The target is Activator of Hsp90 ATPase homologue 1/2-like C-terminal domain-containing protein.

Target sequence: MNTTTTSPEATIVADEKLPIIRVTRDFAATPAQLMRAHLDPELYVRWVGPNGTEATIDVWDVRDGGSWRFVGSGQDGQEYAFRGCFHRIGEDTIVQTFTWEGMPEEVSLETVRFEDLGDGRTRLHGQSLVDSFESRDAWLRSGMEVGVNDGYAKIDQLLTEGAL

Starting minibinder, 76 residues: GKAEVVAIIAREGAEFLDRLARQPSDDPGHEARIKALAGFFDFFIKYYLGRPGADPAENLDDFRAFLAYLKRRLLR

Every structure and effect described here comes from computational prediction, not from measurement.

## Round 1: positions 62 and 69

D62N+Y69W brings a large predicted gain over the start and becomes the reference. On binder helix 3, W69 gives up the tyrosine's hydrogen bonds to target E106 and S135, but its broader ring extends the packing from E134, S135 and A138 to M103, E106 and W139. Binder N62 replaces a salt bridge to target R141 with a hydrogen bond. Nearby, binder F66 reaches target W139, and binder L70 reaches target M103. Fuller burial of this patch may explain the gain, although the two edits are not separated.

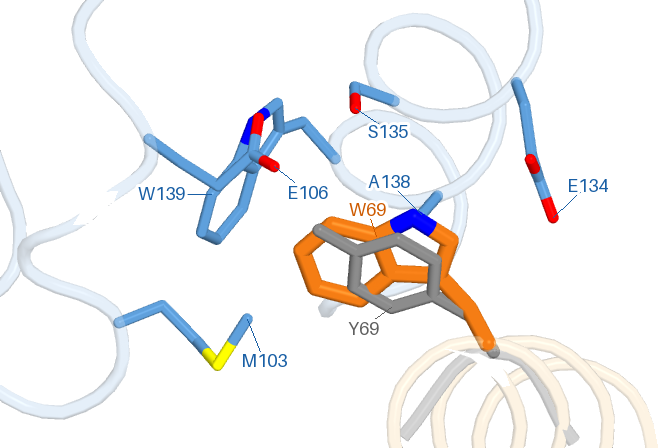
Y69W beside target M103, E106, E134, S135, A138 and W139, with the old side chain gray, the new one orange and target residues blue. Dashes in these pictures mark polar contacts in a single prediction; a bond that most other predictions lack is treated as absent in the text.

## Round 2: position 63

F63I is predicted to be harmful and is dropped. Both side chains at this helix 3 position only graze target R141, so the contacts do not explain the loss.

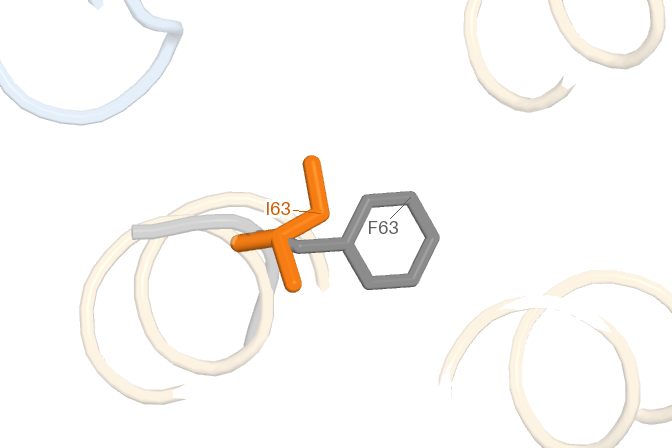
F63I, with no target residue near enough to draw.

## Round 3: position 51

With R51V the modelled interface deteriorates sharply, and the reference stands. In this binder loop, valine still touches target V146 but cannot form arginine's salt bridge to D150. Binder F66 and W69 also lose contact with target W139. The missing positive charge is a likely cause.

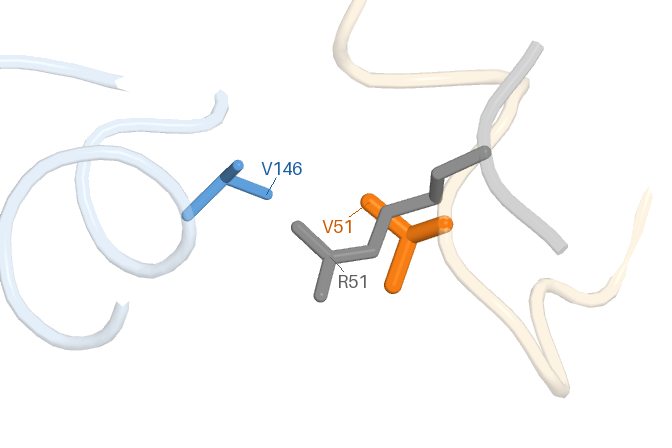
R51V beside target V146, with the old binder overlaid on the new pose.

## Round 4: position 39

G39D is predicted to be helpful and joins the reference. Glycine on binder helix 2 hardly engages target Q78 and E79, whereas aspartate rests against Q78 and hydrogen-bonds to the E79 backbone. This added hold on a target strand probably accounts for the gain.

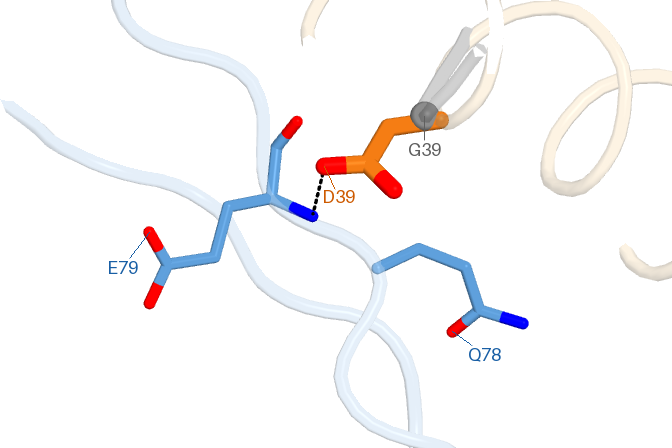
G39D beside target Q78 and E79.

## Round 5: positions 42, 66 and 74

D42H+F66E+L74V produces a large predicted loss and is discarded. In the reference, binder D42 hydrogen-bonds to target Q78, binder L74 touches target M103, and binder F66 sits among target W100, A138, W139 and S142. None of the replacements keeps a steady contact, and the binder shifts. A carboxylate in the largely nonpolar site of F66 is a plausible cause, but any of the edits could contribute.

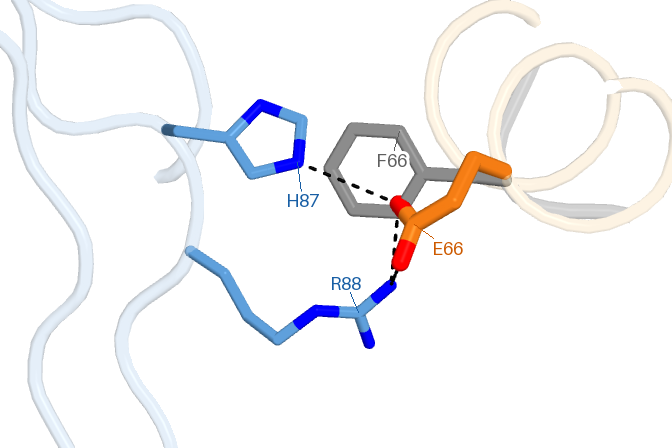
F66E with target H87 and R88, the old binder overlaid on the new pose.

## Round 6: positions 44 and 62

F44L+N62E is predicted to be very harmful, so the reference is unchanged. Binder E62 still lies against target R141 but lacks the hydrogen bond made by N62, and the bond from the binder's D61 backbone to that arginine also disappears. Position 44 on helix 2 has little target contact either way. Disturbed bonding around R141 may be responsible, or leucine may support the binder's fold less well.

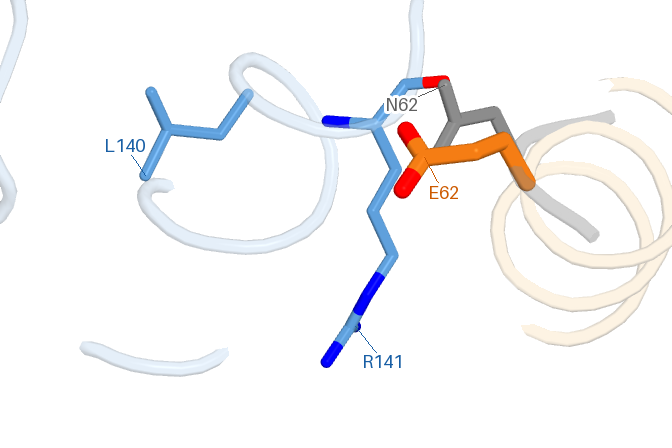
N62E beside target L140 and R141.

## Round 7: position 39

D39S leaves the modelled interface about as good as before, and the reference keeps D39. Serine preserves the hydrogen bond to the target's E79 backbone, while binder F43 takes over the packing against target Q78. The hydrogen bond therefore seems to matter more than the charge.

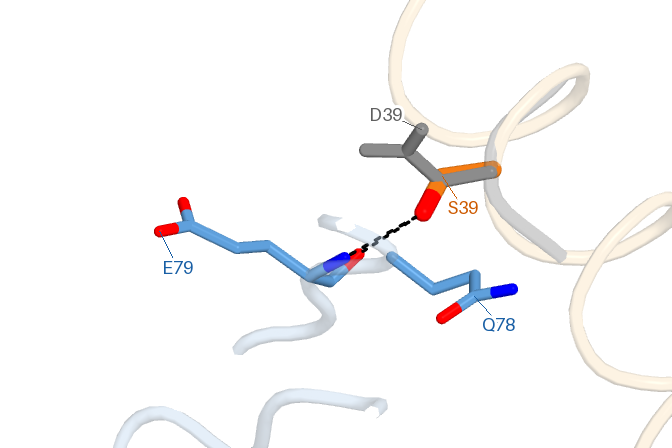
D39S beside target Q78 and E79.

## Round 8: positions 46 and 61

Under K46Y+D61Q the modelled interface deteriorates greatly, and neither edit is kept. Tyrosine cannot replace the salt bridge from binder K46 to target D76. On helix 3, binder positions 61 and 62 both lose their hydrogen bonds to target R141. Polar links on two helices vanish together, so their shares of the loss are unknown.

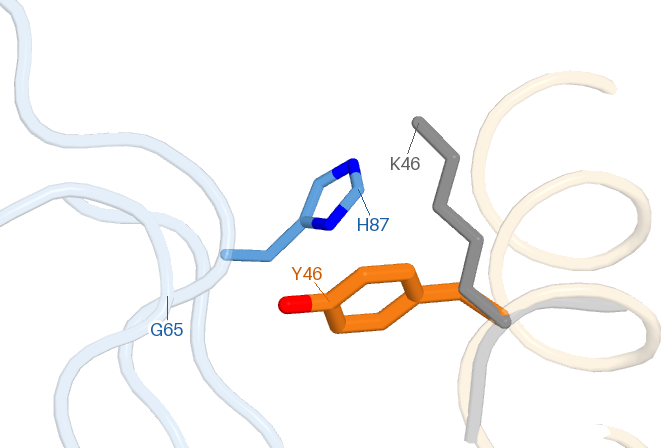
K46Y with target G65 and H87, the old binder overlaid on the new pose.

## Round 9: positions 66, 72 and 73

F66K+R72N+R73M gives a large predicted loss and is set aside. The variant cannot be placed reliably, so only the old contacts offer clues. Lysine puts a charge where binder F66 meets target W100 and W139. The other edits remove the charges that pair binder R72 with target E134 and binder R73 with target E106. Each change could be costly.

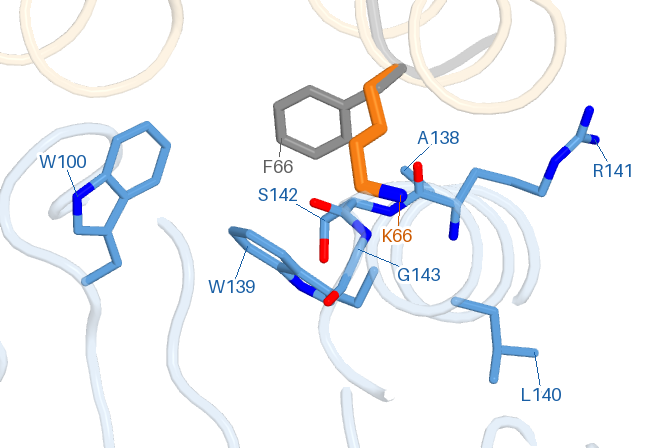
F66K overlaid on the earlier pose, with target W100, A138, W139, L140, R141, S142 and G143.

## Round 10: position 40

F40I is predicted to be severely harmful, and F40 stays. This helix 2 ring lies against target W100 and S142, and with isoleucine the binder's placement becomes uncertain. A smaller, branched side chain presumably cannot reproduce the aromatic fit.

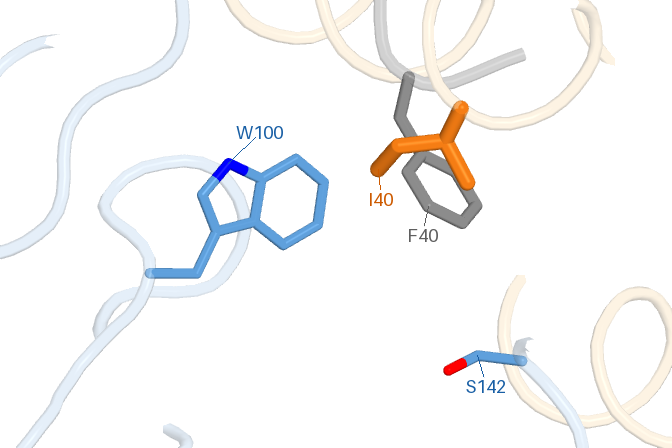
F40I with target W100 and S142.

## Round 11: position 51

R51K is predicted to be harmless but offers no gain, so the reference retains arginine. Lysine keeps the salt bridge to target D150 and loses the contact with V146. Valine does the reverse in round 3, which suggests that charge pairing is this position's main job.

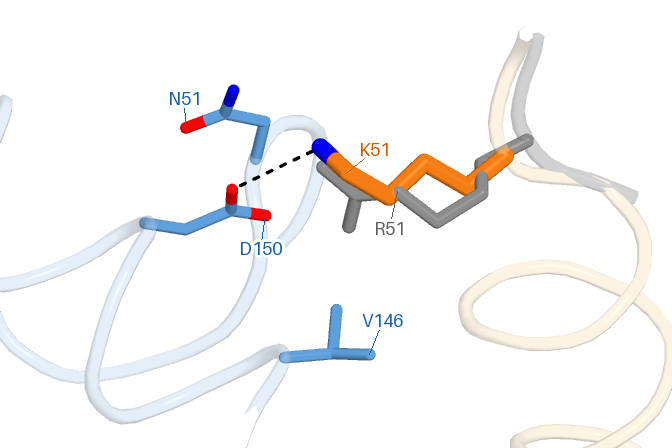
R51K beside target N51, V146 and D150.

## Round 12: position 33

A large predicted loss follows R33Y, which is not adopted. Binder R33, on helix 2, hydrogen-bonds to the target's G102 backbone and forms a salt bridge with E105. The variant has no dependable binding geometry, probably because a rigid, neutral ring cannot serve both partners.

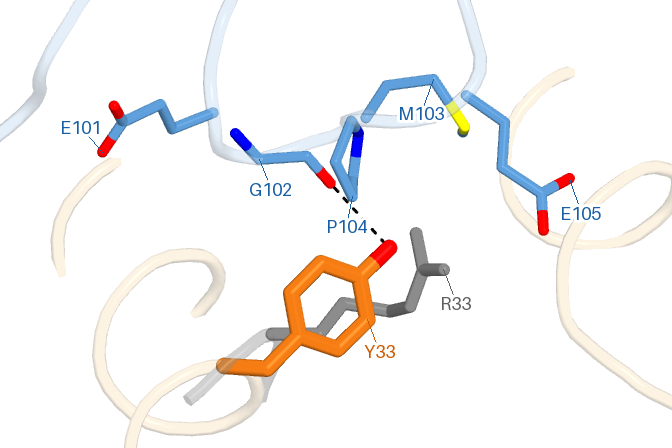
R33Y with target E101, G102, M103, P104 and E105.

## Round 13: position 69

With W69A the modelled interface deteriorates, and tryptophan remains. Alanine only brushes target E134 and A138, leaving most of the ring's patch uncovered. The contacts of binder F66 with target W139 and of binder L70 with target M103 also go. Bulk appears useful here, though this round does not compare tryptophan with the original tyrosine.

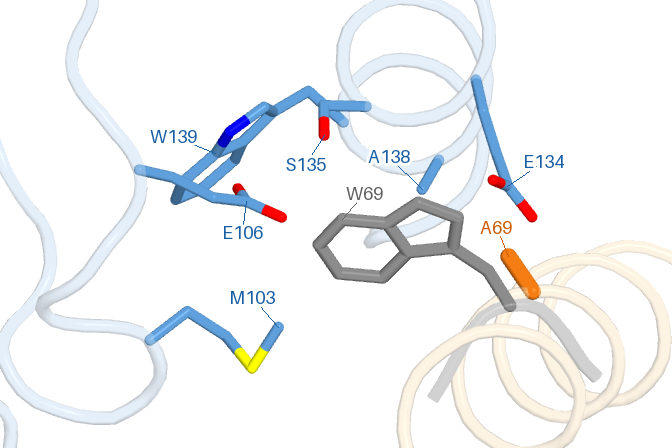
W69A beside target M103, E106, E134, S135, A138 and W139.

## Round 14: position 72

R72K makes little predicted difference, and the reference keeps R72. Lysine on helix 3 maintains the salt bridge to target E134 and also lies against it, so either positive side chain seems to suffice.

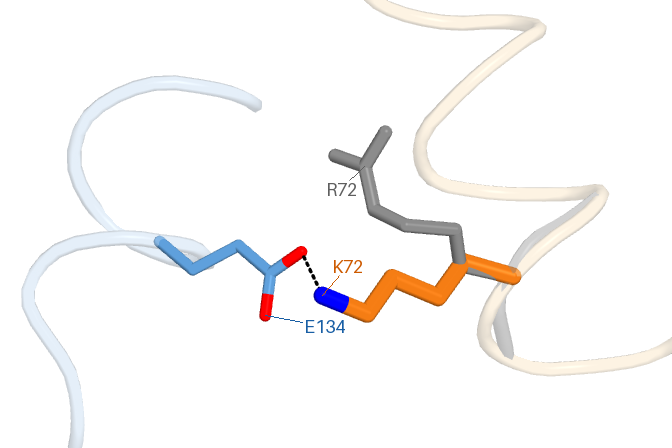
R72K beside target E134.

## Round 15: positions 10, 48 and 62

With A10R+Y48K+N62D the modelled interface improves, and all three edits enter the reference. Binder K48 retains the tyrosine's contacts with target G143 and V146 and adds a salt bridge to E145. Binder D62 restores the starting salt bridge to target R141. Position 10, on helix 1, has no lasting target contact before or after. Better charge pairing is a reasonable explanation, but no edit is tested alone.

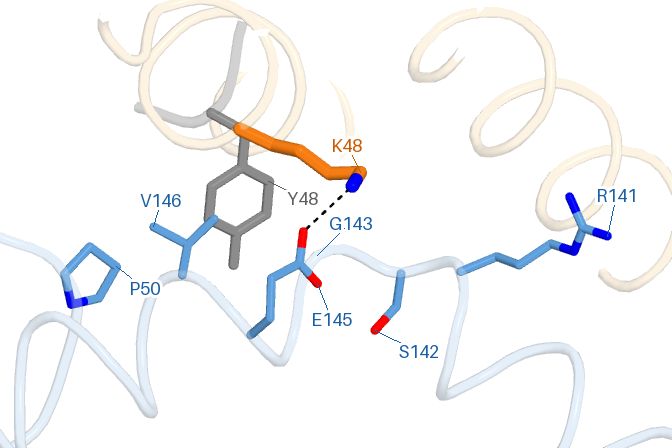
Y48K beside target P50, R141, S142, G143, E145 and V146.

## Round 16: positions 36 and 44

A36W+F44N is predicted to be strongly harmful and is not carried forward. Both helix 2 positions have only marginal contacts in the reference, A36 with target W100 and G102, and F44 with target R141 and S142. The variant has no reliable placement. Tryptophan might crowd the target, or asparagine might destabilize the binder, but the contacts cannot settle this.

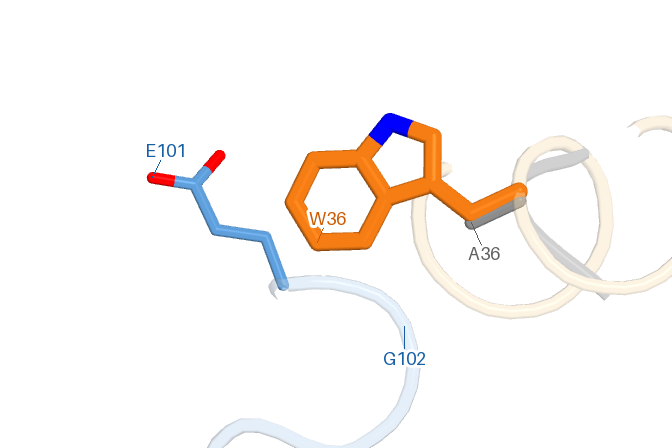
A36W overlaid on the earlier pose, with target E101 and G102.

## What the target favors

The best design is the round 15 variant, a large predicted gain over the start, from which it differs by A10R+G39D+Y48K+Y69W.

Final sequence: GKAEVVAIIRREGAEFLDRLARQPSDDPGHEARIKALADFFDFFIKYKLGRPGADPAENLDDFRAFLAWLKRRLLR

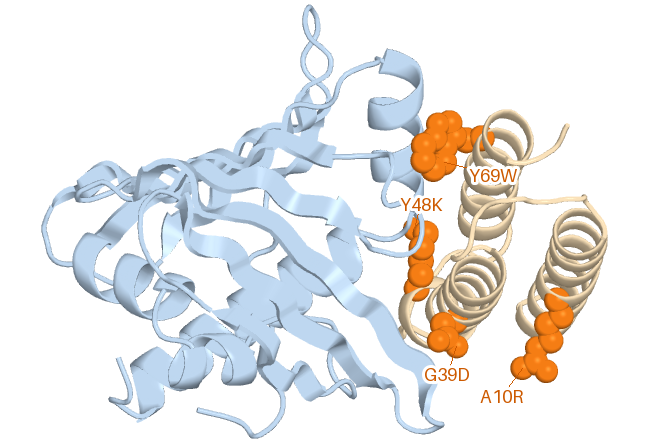
The final complex, with the target pale blue, the binder pale orange and side chains that differ from the start as orange spheres.

The predictions favor an aromatic core presented by binder helices 2 and 3: F40 against target W100 and S142, F66 against target A138, W139 and S142, and W69 across the patch containing target M103 and W139. Binder F43 and Y47 also cover the region around target P50, though neither is varied.

Around that core, they favor complementary charges. Single edits support binder R33 facing target E105, and either arginine or lysine at binder positions 51 and 72, facing target D150 and E134. Binder position 39 suits aspartate or serine, bonded to the target's E79 backbone. Evidence for binder K46, K48, D62 and R73, paired respectively with target D76, E145, R141 and E106, comes only from combined edits.

The changes predicted to be worth avoiding are trading the ring at binder position 40 or 69 for a smaller aliphatic group, removing the positive charge at 33 or 51 and, less certainly, placing a charge at 66. Light contact does not make a position free to change: F63 scarcely meets the target, yet isoleucine there is a predicted loss.